# A nanobody against a diguanylate cyclase from Hafnia alvei

An arginine stands on one strand of this diguanylate cyclase from Hafnia alvei, and two loops of a nanobody meet it through their backbones.

Target sequence: MIALDCDKLKTINDTLGHHMGDKAITLLGDAIQTSIRKSDYGIRLGGDEFCIILIDCDVERAFITIDLIKQKLKVIDTDAIVNFSYGCYQMKSGDTLSDA

Starting nanobody, numbered sequentially rather than by an antibody scheme: QVQLVESGGGSVQAGGSLRLSCAASGNYSSLWAMGWFRQGPGKEREGVASILLIDGSTYYTDSVKGRFTISQDNAKNTIYLQMNSLKPEDTAMYFCAGTSLLGRGYLEPEEYAYWGRGTQVTVSS

Co-folded model of the target and the binder:
Amino acid sequence: MIALDCDKLKTINDTLGHHMGDKAITLLGDAIQTSIRKSDYGIRLGGDEFCIILIDCDVERAFITIDLIKQKLKVIDTDAIVNFSYGCYQMKSGDTLSDA
Amino acid sequence: QVQLVESGGGSVQAGGSLRLSCAASGNYSSLWAMGWFRQGPGKEREGVASILLIDGSTYYTDSVKGRFTISQDNAKNTIYLQMNSLKPEDTAMYFCAGTSLLGRGYLEPEEYAYWGRGTQVTVSS
């Protein structure tokens, strides 16, 4: 599991307007959607927070997915406004989303 | 959790208009998309219209293009379906749906996790 959130979204909203903050969230969501496989899940958790569930993967695959997201943002985030933070969690057999 | 409540259904003559509303409550900011689906007698539920809530992109099934308009009021956490030039084949139970999934099939019912109970639309000839 990968948890992501958009860095400094409040700063973007305060200096560039809420339209640009909405654009940053949309760009991050689009980069996630296009970087994961059909068997994987991209989920909006709320506001600027997202979750990726990678099926049958280890932590190395999660870092590959993060690198794909960064590369897609280099293409679609032409104003270079999107930065994100992430955390990786290896889910074990019997884990639930509440355990993570 | 997100709760969805539809309103605005009813009976109308062919050629008439109706406006459906769907109010969302709960964790609205977790939604990526919302949409309208319909199910006629003996038929499977089908996508009608959907909207991506942040950027406002809309999607329509071919049979309603030019007649139906989906819109949103984010201040009220509500989406609308303006249905014009209604036909008897538009008769169905209309459902509001929402999803947190970053998916591709925005008119596909299996991509949606949250569902309203539906509102009946009946179009008489």

The arginine is R44. It forms hydrogen bonds with the backbone of nanobody residues S29 and L31 in CDR1 and S100 in CDR3, while CDR2 lies against a neighbouring helical surface. All structures and effects on binding described here come from computation, not experiment.

## L102S

L102S is predicted to weaken affinity greatly. In CDR3, L102 nestles among the target's G29, I32, Q33, G42 and F50 and makes a backbone hydrogen bond with G42. The serine mutant cannot be placed reliably on the target, probably because a small polar side chain leaves this largely nonpolar hollow unfilled. Leucine stays.

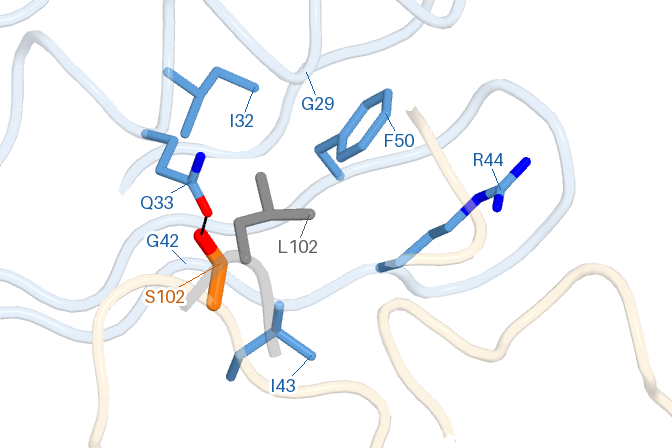
L102S near target residues G29, I32, Q33, G42 and F50, with the old side chain gray, the new one orange and the target blue. Each close-up shows one of several predicted models, with close polar atoms joined by dashes; the text counts only contacts that most of the models share.

## S29A

For S29A, predicted binding is flat. Either residue at this CDR1 position bonds through its backbone to the target's R44 and G47, so the serine hydroxyl appears dispensable. The substitution is not kept.

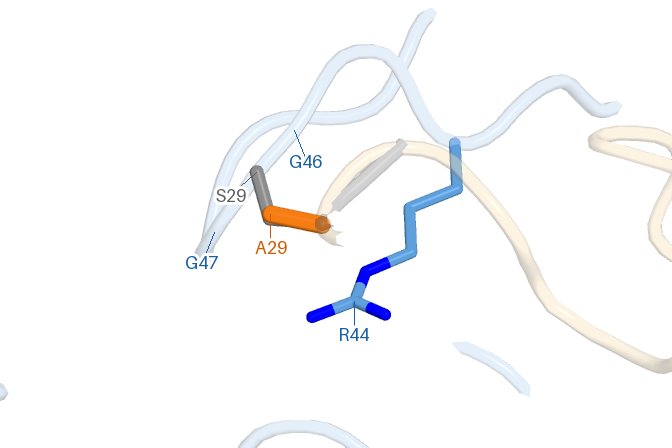
S29A beside target residues R44, G46 and G47.

## I54S

With I54S, the best design so far is roughly matched as a predicted binder. In CDR2, I54 rests against the target's D22, I25 and R44. Serine gives up those contacts but touches and hydrogen-bonds to T26, plausibly an even trade. Isoleucine remains.

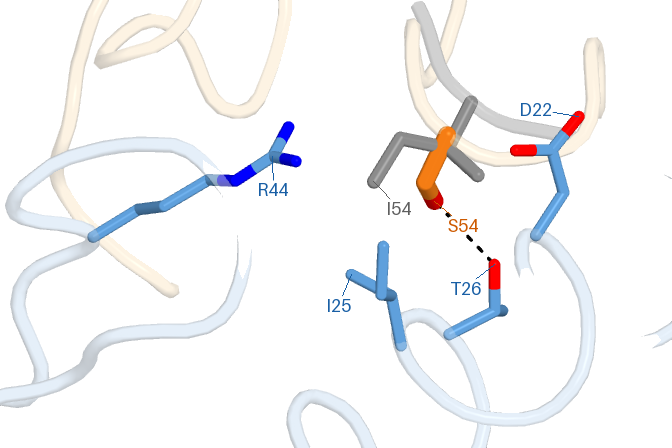
I54S among target residues D22, I25, T26 and R44.

## S29A and S100M

Together, S29A and S100M lower the computed affinity. M100 keeps the backbone bond to target R44, and A29 still bonds to R44 but loses G47. Since S29A alone is neutral and preserves both bonds, suspicion falls on the bulkier methionine, by itself or in combination. The pair is dropped.

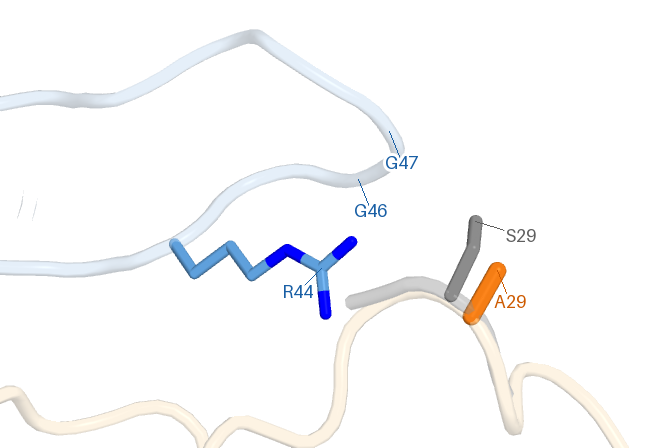
S29A, from the double mutant, beside target residues R44, G46 and G47.

## S29L and L101W

For S29L with L101W, predicted binding is sharply down. Originally S29 bonds to the target's R44 and G47, and L101 in CDR3 only grazes Y41, G42 and I43. The mutant has no dependable modelled position. Either larger side chain could disturb the close approach to the strand, and neither is kept.

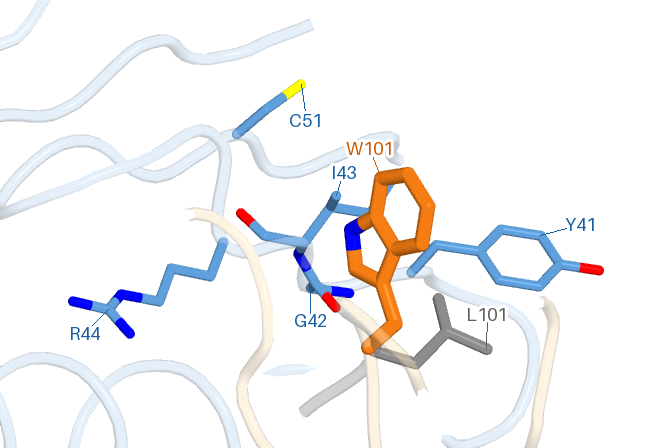
L101W, overlaid on the earlier design's pose, near target residues Y41, G42, I43 and R44.

## G103I

With G103I, the best design so far is outperformed in predicted binding. The glycine's backbone bond to target Q33 disappears, and isoleucine merely brushes that residue, so local contacts do not explain the gain. Elsewhere, nanobody S30 now meets L45 and L101 settles against Y41 and I43, while I54 leaves R44. Replacing a flexible glycine may steady CDR3 in a shape that suits the strand. G103I is carried forward.

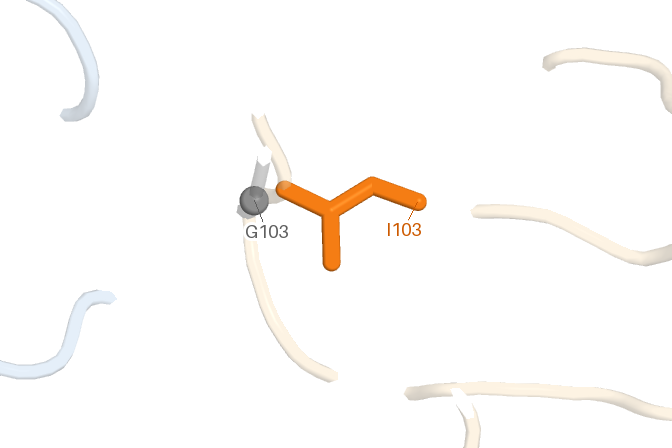
G103I, with no target residue close enough to be drawn.

## L31M and L52M

L31M and L52M together leave predicted affinity about where it is. M31 retains the backbone bond to target R44. In CDR2, M52 reaches T26, where leucine has no lasting contact, and nanobody I54 regains R44. The added contacts bring no net benefit, and both leucines stay.

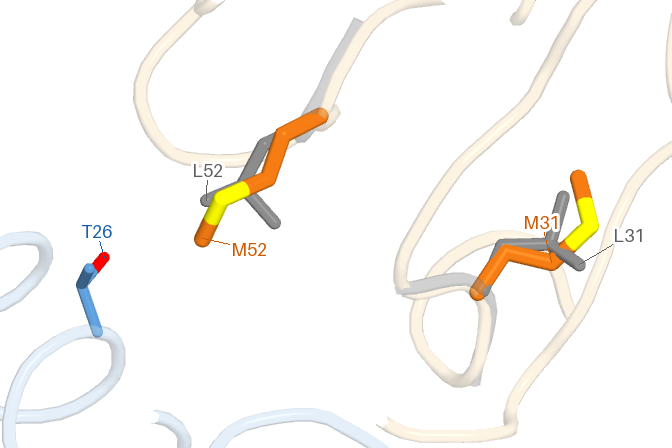
L31M and L52M, with target residue T26.

## I54L

For I54L, predicted binding is up. Isoleucine here touches the target's D22 and I25, whereas leucine also reaches T26 and R44. Nanobody W32 gains contact with T26, although L101 loses Y41. Leucine branches farther from the backbone, which may fit it better between the helix and the arginine. I54L joins G103I.

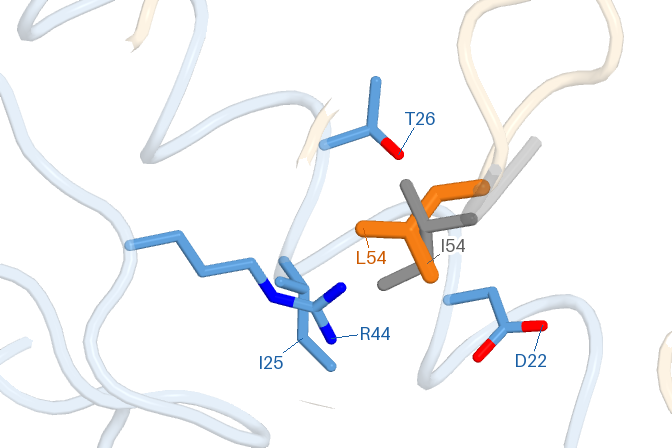
I54L among target residues D22, I25, T26 and R44.

## L31E

Against L31E, the best design so far is by far the better predicted binder. L31 bonds to target R44 through its backbone, which glutamate could also do, yet the model finds no convincing placement for the mutant. Because methionine is tolerated here alongside L52M, a nonpolar side chain may support CDR1 in a way a charged one cannot. Leucine is retained.

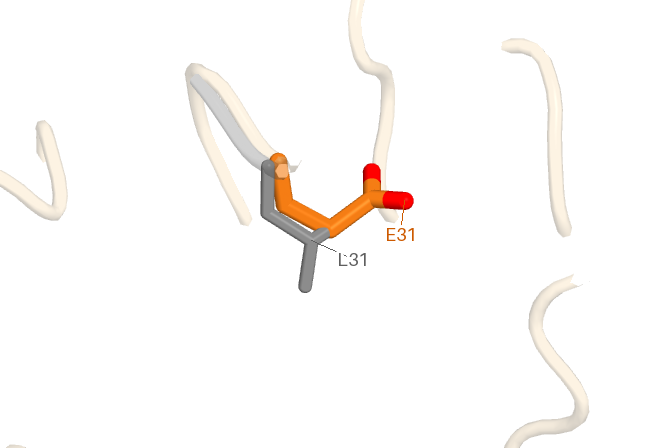
L31E, with no target residue within drawing range.

## L52R and S57R

L52R and S57R together improve the computed affinity. L52 only skims target T26, but the long, positively charged R52 forms a salt bridge with D30. Position 57, also in CDR2, has no persistent contact as serine or arginine. The salt bridge is the likeliest explanation, though neither substitution is tested alone. Both are carried forward.

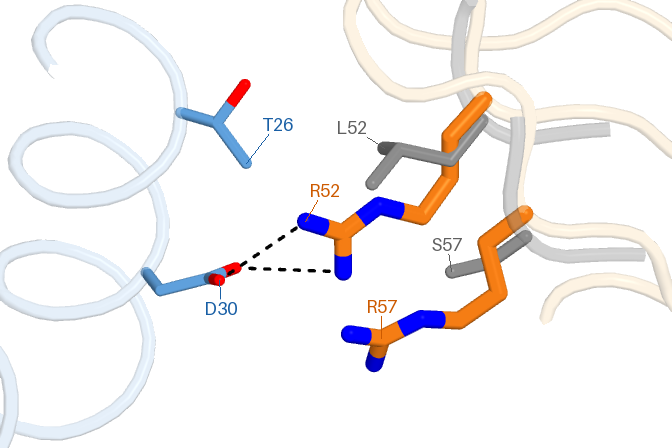
L52R and S57R, with target residues T26 and D30.

## S29D

For S29D, predicted binding is essentially level. Aspartate keeps the backbone bonds to the target's R44 and G47, and its charge yields no salt bridge with the arginine. As with alanine, the backbone seems to do the work. Serine stays.

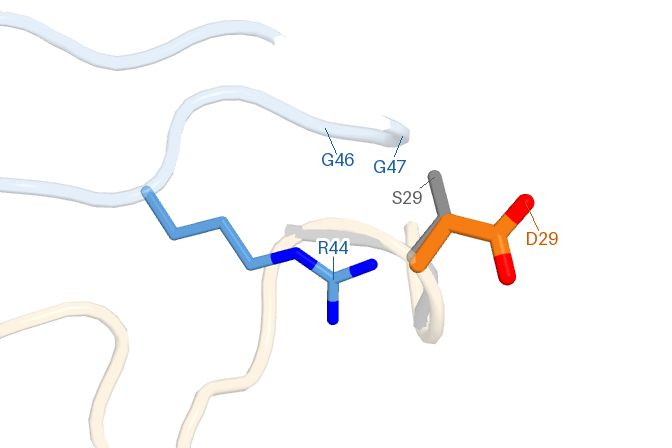
S29D beside target residues R44, G46 and G47.

## D55F

D55F is expected to bind less well than the best design so far. In CDR2, D55 lies against target T26, while phenylalanine contacts H19 and K23 instead. A large nonpolar ring may be a poor partner for these polar residues, and the lost negative charge may matter too. Aspartate is kept.

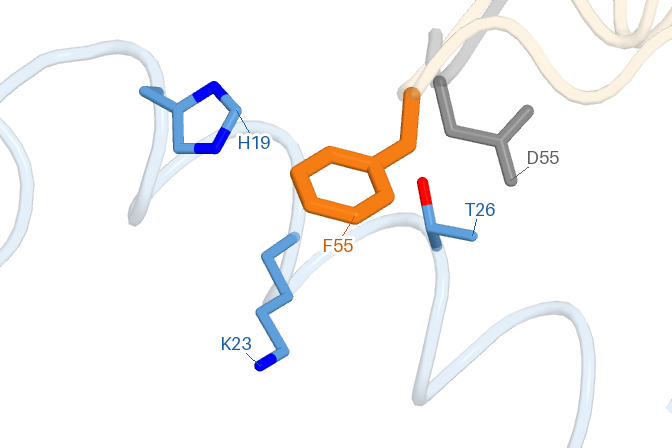
D55F near target residues H19, K23 and T26.

## I103L

I103L leaves modelled affinity much as it is. Both isomers make only glancing contact with target Q33, consistent with a position that shapes the loop more than it fits a pocket. Isoleucine remains.

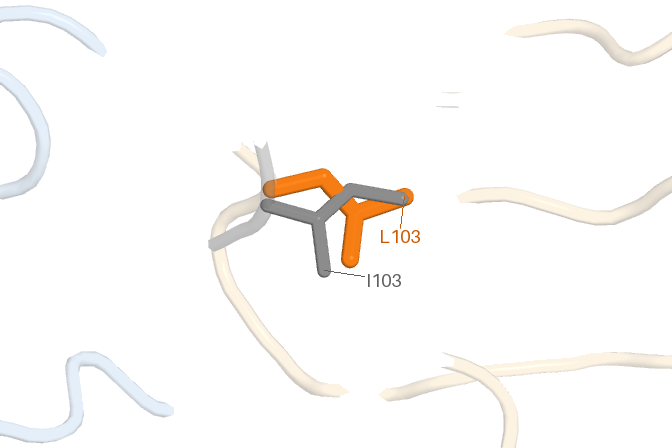
I103L, with no target residue near enough to appear.

## W32I and R104W

For W32I with R104W, predicted binding is far down. In CDR1, W32 covers the target's T26, G29 and F50, whereas isoleucine touches only R44. In CDR3, R104 leans on Q33 and hydrogen-bonds to the backbone of Q33 and I36; tryptophan contacts Q33 and K38 without those bonds. Losing either the broad aromatic surface or the hydrogen bonds could be costly, and the pair is discarded.

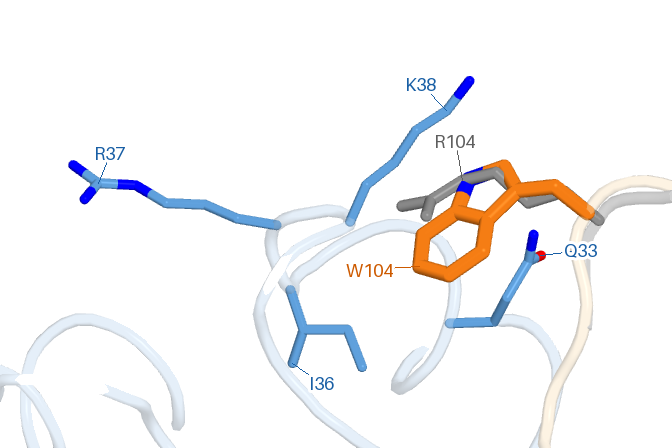
R104W, from the double mutant, near target residues Q33, I36, R37 and K38.

## L54G

With L54G, the best design so far remains the stronger predicted binder. Leucine in this design lies against the target's D22, I25 and R44, but glycine scarcely reaches D22 and T26. Nanobody S29 also loses its bond to G47. Unlike the earlier serine, glycine offers no hydroxyl to offset the lost packing, which may explain the decline. Leucine stays.

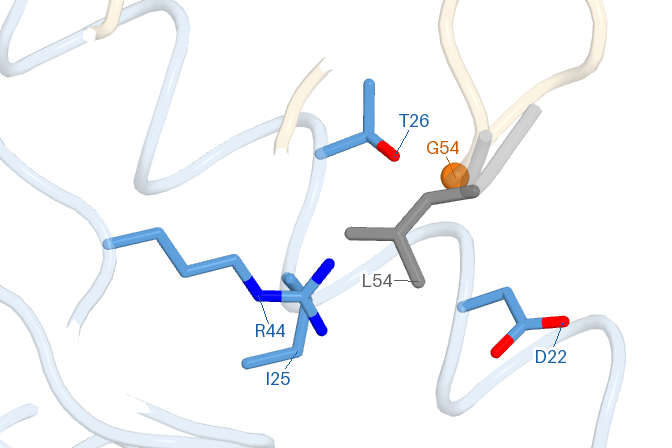
L54G among target residues D22, I25, T26 and R44.

## S30F and S100Y

S30F and S100Y together weaken predicted affinity. Position 30 shifts its contact from target L45 to G46, while Y100 keeps the backbone bond to R44. Nanobody K76 gains a salt bridge with D22, but S29 loses its bond to G47. That bond also disappears in the mutant containing S100M, hinting that bulk at position 100 displaces CDR1, although F30 may contribute. Neither substitution is kept.

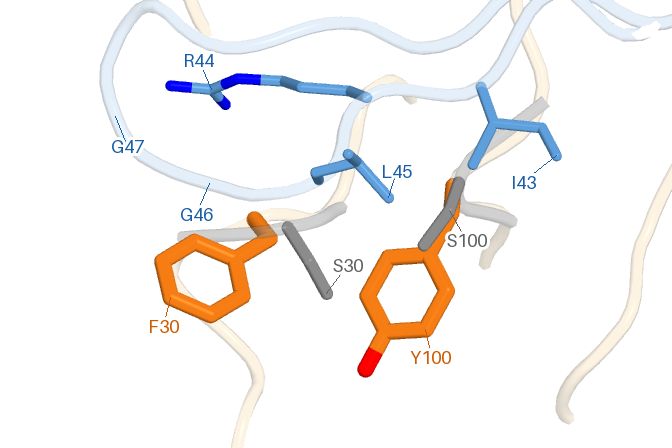
S30F and S100Y along target residues I43, R44, L45, G46 and G47.

## R104T

For R104T, predicted binding is about flat. Threonine still touches target Q33 but lacks the arginine's hydrogen bonds to the backbone of Q33 and I36. Those bonds therefore seem expendable, which points to W32I, or to tryptophan's bulk at 104, as the trouble in that earlier double mutant. Arginine remains.

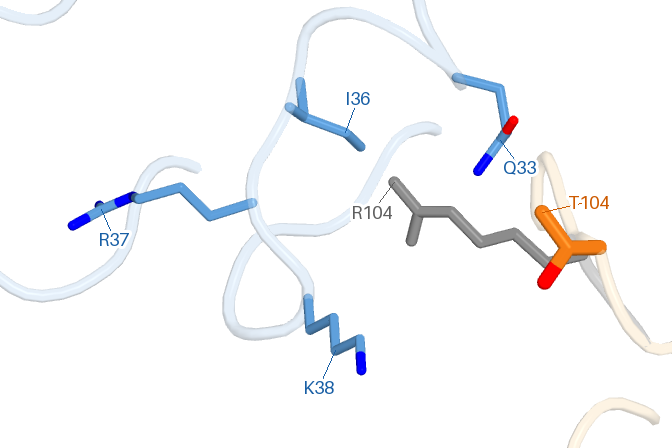
R104T near target residues Q33, I36, R37 and K38.

## What the target wants from a binder

The best design overall carries L52R, I54L, S57R and G103I. It is predicted to bind far better than the starting nanobody, with moderate confidence in the modelled interface.

Final sequence: QVQLVESGGGSVQAGGSLRLSCAASGNYSSLWAMGWFRQGPGKEREGVASIRLLDGRTYYTDSVKGRFTISQDNAKNTIYLQMNSLKPEDTAMYFCAGTSLLIRGYLEPEEYAYWGRGTQVTVSS

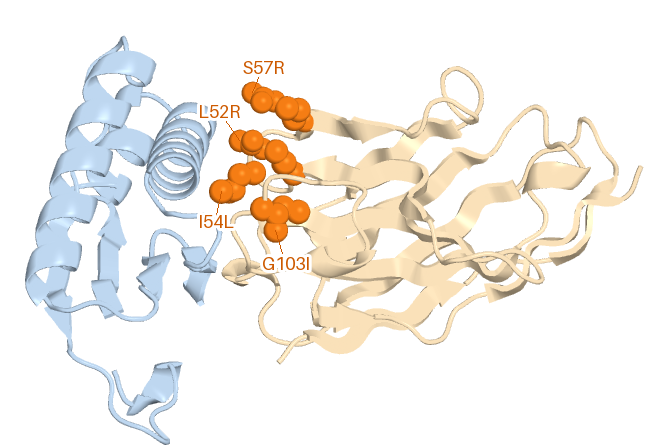
The final complex, with the target pale blue, the nanobody pale orange and the side chains that differ from the start shown as orange spheres.

The predictions favor a binder that presents its backbone to the target's R44, G42 and G47, through nanobody positions 29, 31, 100 and 102. Serine, alanine and aspartate all serve at 29, and position 31 appears to need a nonpolar side chain. Leucine at 102 fills the hollow by target I32 and F50, and tryptophan at 32 is probably worth keeping over G29 and F50.

Along the helix, the predictions favor leucine at nanobody position 54 and an arginine at 52 that reaches target D30, the latter tested only with R57. Position 103 does better with isoleucine than glycine and accepts leucine equally, while 104 tolerates threonine.

The substitutions to avoid are serine at 102, glutamate at 31, glycine at 54 and phenylalanine at 55. Bulky side chains at 29, 30, 100 and 101 are also suspect, though they were tried only in pairs.